User: What is the target, and where is its site?
Target: MMLRLAGLVIAGTGAAHFAAPELFNPITKAAFPENTREWTYGVGAVEVALGLAVTSKKTRLLGLAGTAGYAYWLTSRVRAGRAEG
Starting nanobody: QVQLVESGGGLVQAGGSLRLSCAASGITSSNYAVGWYRQAPGKERELVAGINIGLDITYYADSVKGRFTISRDNAKNTVYLQMNSLKPEDTAVYYCAALLLGAFPELYWGQGTQVTVSS

Predicted starting complex, target first:
């Protein structure tokens, strides 16, 4: 099922934040210049939860809506951080 | 089948330059990140520079900003670390690491290359 796989990819990306948090610094440092490691773990945990929600048919619509909201919020943070140059 | 092959390490005088290379093979996706880590004796491994291949966004540790530059050559699947104005405190084993993203993320390490900066 394509949406089940998409959910697993989102969750896997979230889990990757815990394996190599520093490699997410290009994004996370721009969005959260203070306490970047803690924020990296936090957003990783959120992505795991959202990905798992997308994987399950029962929670898929909530997972997709949450992922869209999360992506919008994080993108806004990154754009604001880079524009303050 | 993913392999990372590092090269370019060696002995150099303070103020000198080196260029490290990390040649990657077996990666079939643009959804990955590459980082250069270093580890000096008695210290924890630290990331000095990173690049997200898909987004083409870079990161530098404060200790190397302005002196080190990470770059890539997509045609050769190779990531470089240009190290200028080297200092004795840059002496370490430098490791290339690749984090492949997806449903089953995978982290691969190169063998490490020694960089020694003499005063």
């Amino acid at each position: 099922m394509m949406l089940r796989l998409a959910g697993l990819v989102i969750a896997g990306t979230g889990a990757a934040h815990f394996a190599a948090p520093e490699l997410f610094n290009p994004i996370t440092k721009a969005a959260f210049p203070e306490n970047t490691r803690e924020w990296t773990y936090g957003v990783g945990a959120v992505e795991v939860a959202l990905g798992l929600a997308v994987t399950s048919k029962k929670t898929r619509l909530l997972g997709l809506a949450g992922t869209a909201g999360y992506a919008y919020w994080l993108t806004s943070r990154v754009r604001a951080g880079r524009a303050e140059g | 089948q993913v392999q990372l092959v590092e090269s370019g390490g060696g002995l150099v005088q303070a103020g000198g330059s080196l260029r490290l290379s990390c040649a990657a093979s077996g990666i079939t996706s643009s959804n990955y990140a590459v980082g250069w880590y270093r580890q000096a004796p008695g210290k924890e491994r630290e990331l000095v520079a990173g690049i997200n291949i898909g987004l083409d966004i870079t990161y530098y540790a404060d200790s190397v900003k302005g002196r080190f530059t990470i770059s890539r050559d997509n045609a050769k699947n190779t990531v470089y670390l240009q190290m200028n104005s080297l200092k004795p405190e840059d002496t370490a084993v430098y490791y290339c690491a690749a984090l492949l993203l997806g449903a089953f993320p995978e982290l691969y390490w190169g063998q490490g290359t020694q960089v020694t900066v003499s005063s």

Advisor: It is a DoxX-like protein from Actinomycetes, or possibly one domain of it. The site is mostly helical and largely nonpolar, comprising target residues scattered from Leu8 to Lys29, plus Val78 and Arg82. All structures and outcomes here are computed predictions, untested by experiment.

Each step makes replacements in the incumbent, the best nanobody so far, numbered sequentially rather than by an antibody scheme. The starting design has no reliable pose on the target.

User: Is the variant with Tyr59Asn in CDR2 and Gly102Gln in CDR3 a stronger binder than the incumbent?

Advisor: No, it is predicted to be weaker. An aromatic ring and a flexible glycine both give way to polar amides. Neither design settles into a reliable pose, so contacts cannot explain the drop.

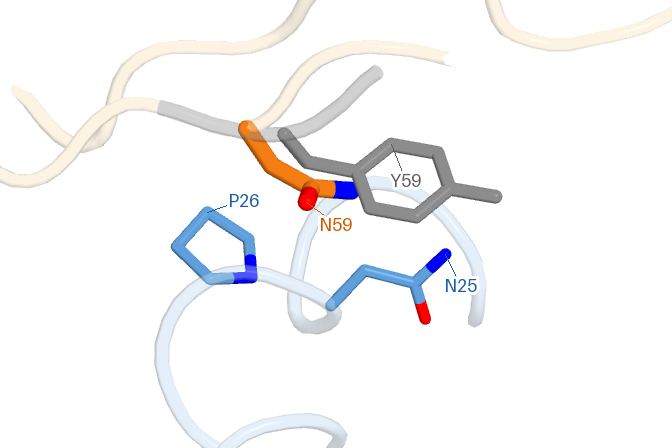
Tyr59Asn near target Asn25 and Pro26, with the old side chain gray, the new one orange and target residues blue. Only one of the repeated predictions is pictured each time, with dashes for its possible hydrogen bonds; the discussion ignores those that don't recur across predictions.

User: Is Ile57Asp with Thr58Tyr, both in CDR2, expected to keep, gain or lose binding?

Advisor: It is likely to lose binding. A hydrophobic side chain becomes charged and its neighbor becomes bulky, but with the placement still uncertain, neither can be singled out.

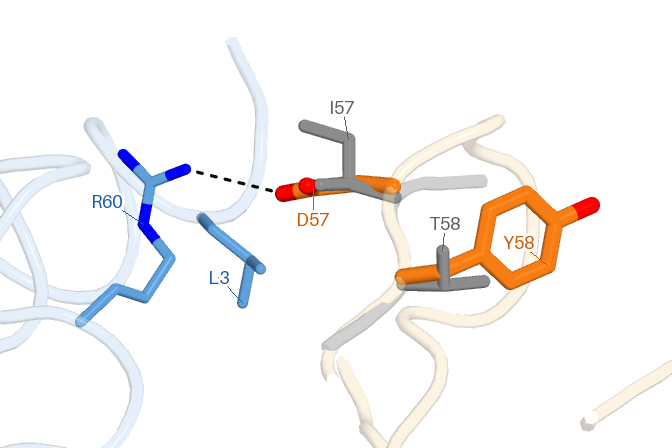
Ile57Asp and Thr58Tyr near target Leu3 and Arg60, with the old binder overlaid on the new pose.

User: How does Phe104Gly in CDR3 look for binding?

Advisor: Poor; predicted binding deteriorates. Removing the ring should make the loop less hydrophobic and more flexible, but there is no dependable interface in which to trace the effect.

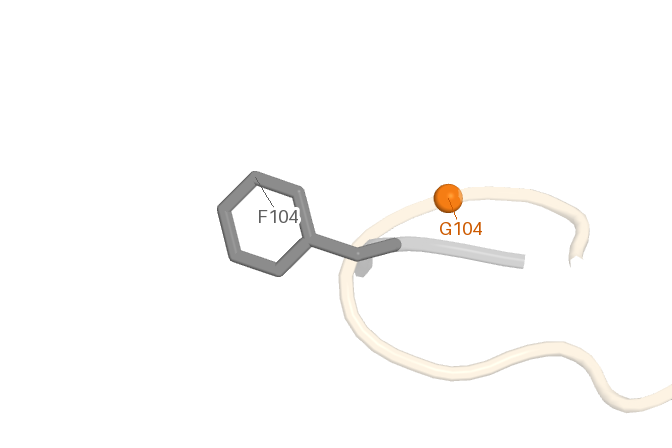
Phe104Gly, with the old binder overlaid on the new pose and no target residue near enough to draw.

User: Compared with the incumbent, does Tyr59Asn with Gly102Glu improve binding?

Advisor: No, computed binding declines. With an acid at 102, as with an amide, this pairing leaves the pose unresolved and the cause unclear.

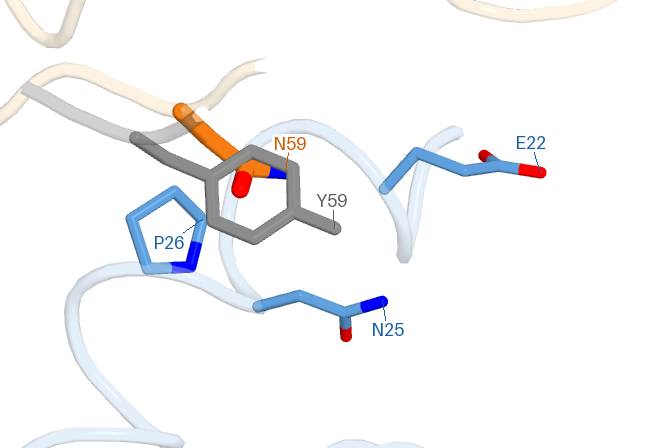
Tyr59Asn near target Glu22, Asn25 and Pro26.

User: Tell me whether Thr58Ile gains or loses affinity.

Advisor: It loses predicted affinity. Isoleucine keeps threonine's branching but lacks its hydroxyl. No trustworthy contacts show why that matters.

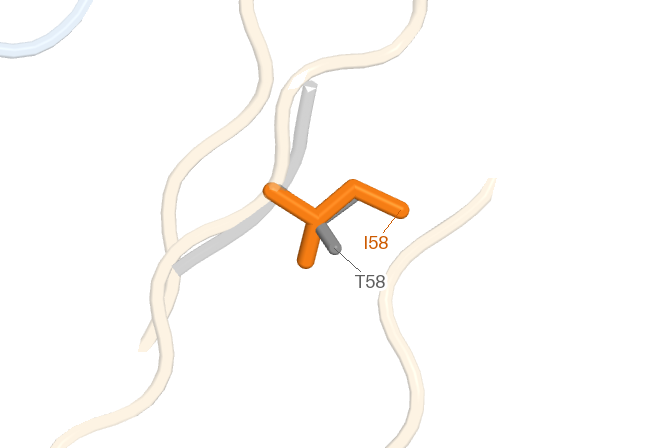
Thr58Ile, with the old binder overlaid on the new pose and no target residue within drawing range.

User: Does Gly35Asp in CDR1 with Tyr59Phe make a stronger binder?

Advisor: No, a weaker one in the model. One replacement adds a charge where there is no side chain, and the other removes a hydroxyl. The binding geometry remains too uncertain to separate their effects.

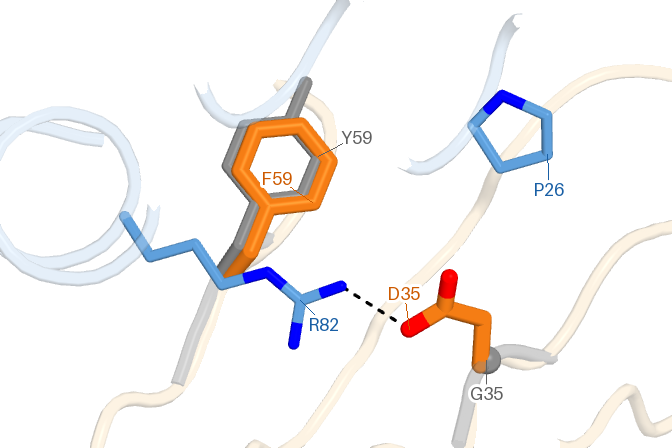
Gly35Asp and Tyr59Phe with target Pro26 and Arg82, the old binder overlaid on the new pose.

User: Should I expect Tyr59Gln with Gly102Leu to keep, gain or lose binding?

Advisor: Expect it to lose binding. A longer amide at 59 and a hydrophobic side chain at 102 again give no credible pose to interpret. The starting design remains the incumbent.

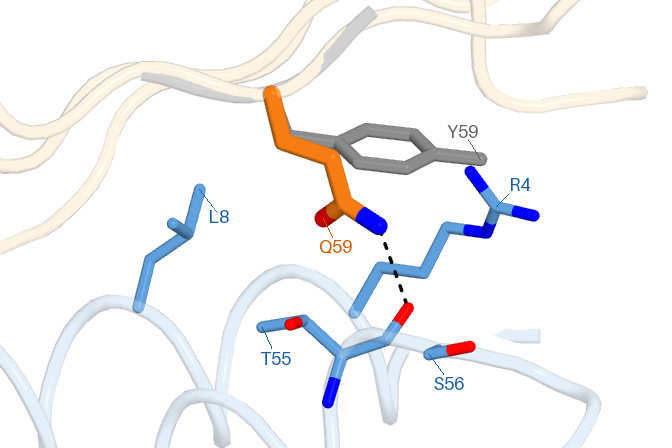
Tyr59Gln near target Arg4, Leu8, Thr55 and Ser56, with the old binder overlaid on the new pose.

User: How does Ala33Asn in CDR1 look?

Advisor: Very promising: predicted binding improves greatly, and this becomes the incumbent. The nanobody now has a well-defined pose, in which its Asn33 rests against target Leu23 and hydrogen-bonds to that residue's backbone. Asparagine reaches farther than alanine and carries an amide, which plausibly lets it anchor the loop there.

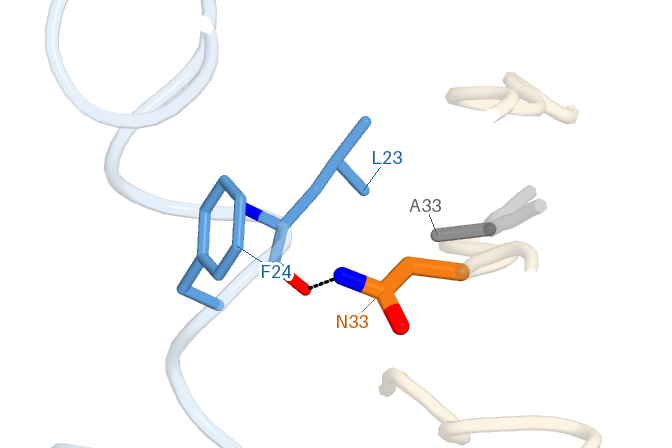
Ala33Asn beside target Leu23 and Phe24.

User: Does Asn33Val improve on that incumbent?

Advisor: No, predicted binding declines sharply. The packing and hydrogen bond with target Leu23 disappear along with the reliable pose. Valine cannot make that bond, and it is shorter and branches next to the backbone, so it may also fit poorly. Asn33 stays.

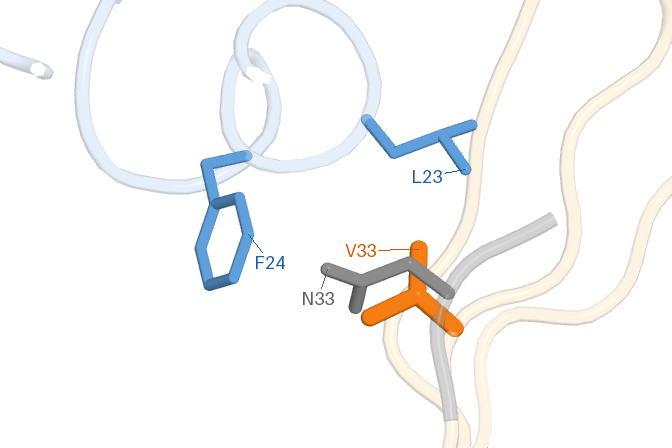
Asn33Val beside target Leu23 and Phe24.

User: Does Leu99Gly with Pro105Trp, both in CDR3, gain or lose affinity?

Advisor: It loses a great deal of predicted affinity. In the incumbent, Leu99 lies against target Ala16, Leu23 and Phe24, while Pro105 sits on target Gly12 and Ala16. The variant has no dependable pose. Glycine removes a hydrophobic contact, and tryptophan may be too large where proline fits close to the helix. Either could be responsible.

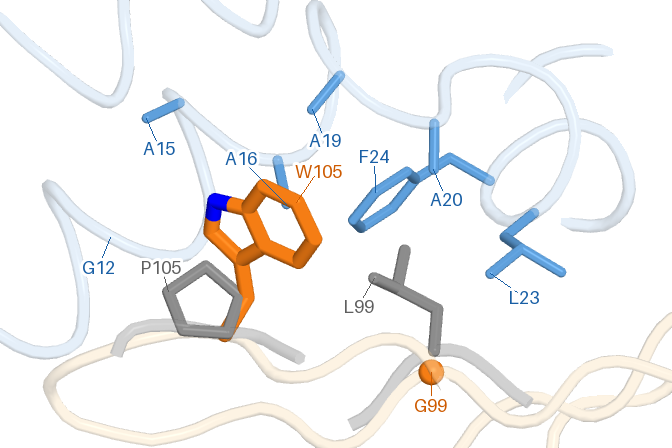
Pro105Trp and Leu99Gly with target Gly12, Ala15, Ala16, Ala19, Ala20, Leu23 and Phe24.

User: Is the variant with Asn52Asp in CDR2 and Phe104Gly a stronger binder?

Advisor: Yes, it is predicted to be stronger, and both replacements carry forward. The nanobody's Asn52 only grazes target Pro26, and Asp52 grazes both Pro26 and Ile27. Position 104 has no consistent target contact before or after. Elsewhere, the nanobody's Leu55 comes to rest on target Ile27.

A small loop adjustment might explain the gain, though neither replacement can claim it alone. Phe104Gly by itself lowers predicted binding in the starting design, so its effect may depend on the surrounding sequence.

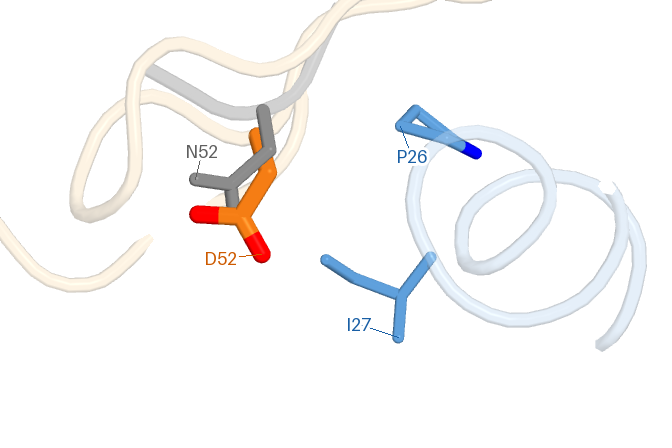
Asn52Asp near target Pro26 and Ile27.

User: Is Asn33Leu with Gly54Ala in CDR2 expected to keep, gain or lose binding?

Advisor: It is likely to gain binding, and becomes the incumbent. Leu33 gives up asparagine's hydrogen bond but nestles against both Leu23 and Phe24 of the target, while the nanobody's Leu99 loses its contact with Leu23. Position 54 has no lasting target contact in either form.

The hydrogen bond is therefore dispensable in this design. Leucine has roughly asparagine's shape and suits these nonpolar partners, making it a plausible source of the gain, although Ala54 could help by stiffening its loop.

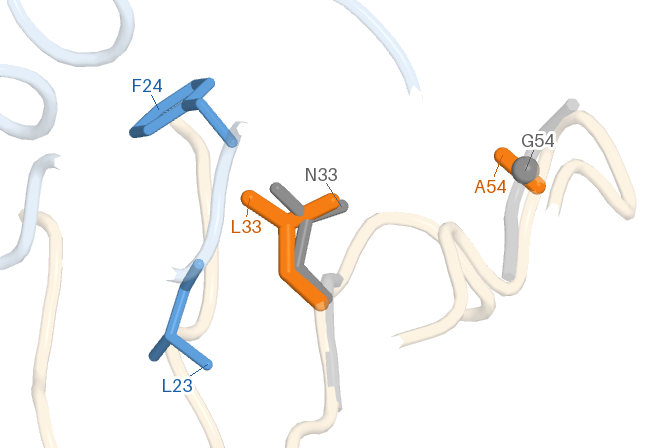
Asn33Leu and Gly54Ala with target Leu23 and Phe24.

User: How does Leu33Phe look?

Advisor: Very poor; modelled binding deteriorates steeply. Leucine's fit against target Leu23 and Phe24 gives way to an uncertain pose. Phenylalanine is also hydrophobic, so shape is the likelier problem: alanine and valine seem too short here, and the ring too bulky.

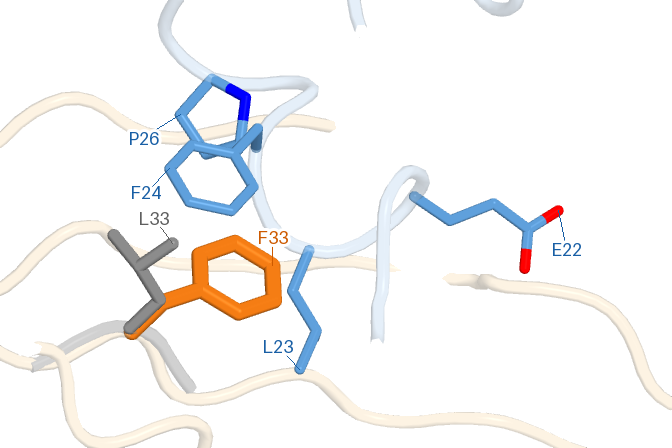
Leu33Phe with target Glu22, Leu23, Phe24 and Pro26, the variant overlaid on the earlier design's pose.

User: Does Asp52Tyr with Leu55Ile, both in CDR2, improve binding?

Advisor: No, predicted binding is about on a par, so the incumbent stays. Tyr52 packs against target Ile27, where Asp52 only brushes Pro26 and Ile27. However, Ile55 loses the faint touch that Leu55 has with Ile27 in the incumbent, and the nanobody's Gly102 loses a backbone hydrogen bond to target Thr13. The gain and losses may cancel.

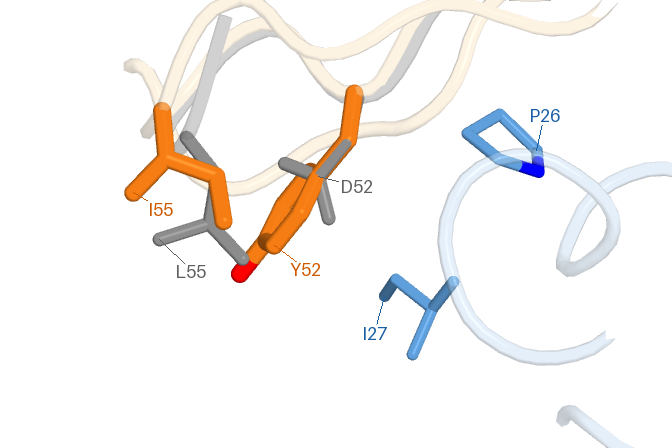
Asp52Tyr and Leu55Ile near target Pro26 and Ile27.

User: Tell me whether Tyr59Ser with Leu101Gly in CDR3 gains or loses affinity.

Advisor: Predicted affinity falls heavily. The incumbent's Tyr59 spreads across target Asn25, Pro26 and Lys29, and its Leu101 presses on target Thr13 and Phe24. Serine and glycine are probably too small to cover those surfaces, and the pose becomes unreliable. How the loss divides between them is unknown.

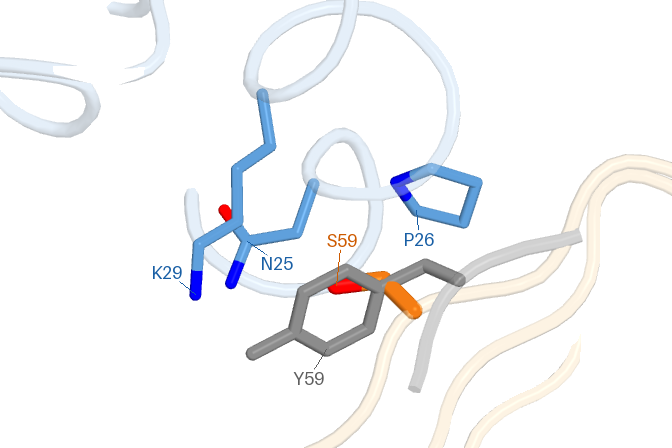
Tyr59Ser near target Asn25, Pro26 and Lys29.

User: Is Ile57Thr with Thr58Glu a stronger binder?

Advisor: No, it is computed to be far weaker. The incumbent's Ile57 lies against target Pro26 and Arg82, while Thr58 only skims Pro26. The variant has no settled pose. Threonine offers less nonpolar surface for the proline ring and the arginine's carbon chain, which may explain the loss, but the new charge at 58 could contribute.

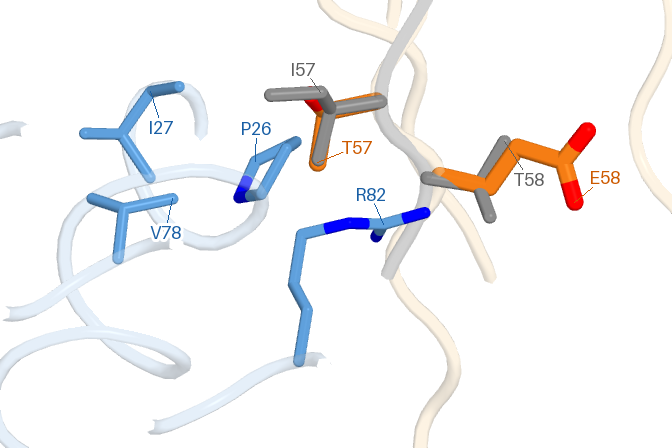
Ile57Thr and Thr58Glu with target Pro26, Ile27, Val78 and Arg82, the variant overlaid on the earlier design's pose.

User: Is Tyr59Phe with Ala103Gln in CDR3 expected to keep, gain or lose binding?

Advisor: It is likely to lose much of its binding. Tyr59's contacts with target Asn25, Pro26 and Lys29, and Ala103's with target Leu8 and Val9, give way to an undefined placement. Phenylalanine keeps the ring, whereas glutamine puts a longer, polar group on a hydrophobic patch. That makes Gln103 the more natural suspect, though the missing hydroxyl at 59 is not ruled out.

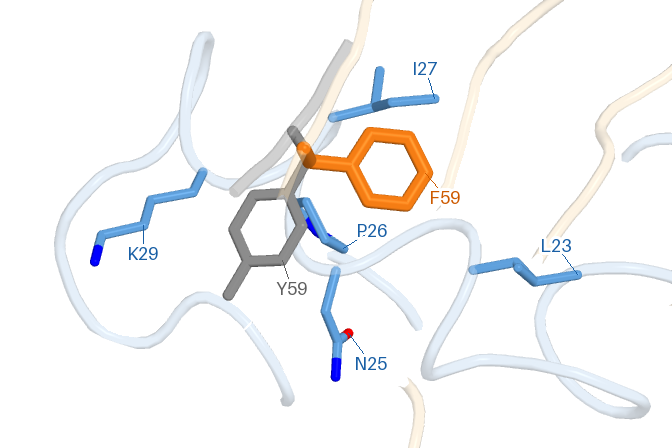
Tyr59Phe near target Leu23, Asn25, Pro26, Ile27 and Lys29.

User: Which design is best overall?

Advisor: The incumbent carrying Ala33Leu, Asn52Asp, Gly54Ala and Phe104Gly relative to the start. Its predicted binding is far better than the starting design's, and its interface is modelled with confidence.

Its sequence is: QVQLVESGGGLVQAGGSLRLSCAASGITSSNYLVGWYRQAPGKERELVAGIDIALDITYYADSVKGRFTISRDNAKNTVYLQMNSLKPEDTAVYYCAALLLGAGPELYWGQGTQVTVSS

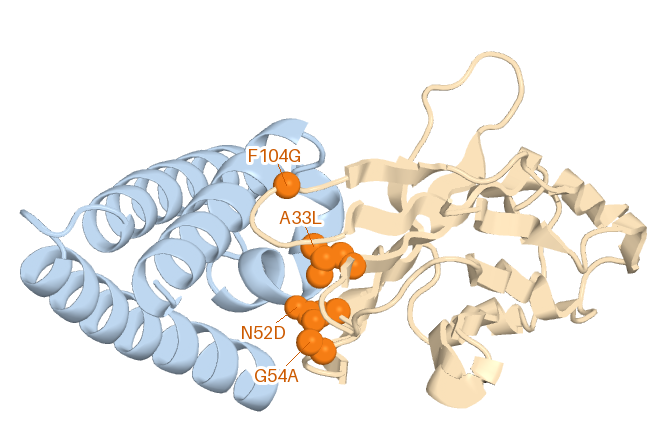
The whole final complex, with the target pale blue, the binder pale orange and side chains that differ from the start as orange spheres.

User: What does this target want from a binder?

Advisor: The predictions favor close, mostly hydrophobic packing. Nanobody position 33 does best with a medium-sized side chain against target Leu23: asparagine establishes the pose, and the best design has leucine, which also reaches Phe24.

In CDR3, they favor keeping Leu99 and Leu101 around target Phe24, compact Ala103 on target Leu8 and Val9, and Pro105 on target Gly12 and Ala16. The backbone of Gly102 hydrogen-bonds to target Thr13. In CDR2, they favor nonpolar Ile57 and aromatic Tyr59 around target Pro26. These preferences rest on contacts and paired replacements, so each is less certain than the one at 33.

The nanobody's Leu107 also contacts target Ala20, and its framework places Tyr37 on target Leu23 and Leu47 on target Glu22 and Asn25, though no step tests these. Positions 52 and 55 appear more tolerant.

The predictions argue against alanine, valine or phenylalanine at 33, against shrinking the side chains that cover the target's nonpolar surface, and against bulky or polar groups where Ala103 and Pro105 sit close to the helix.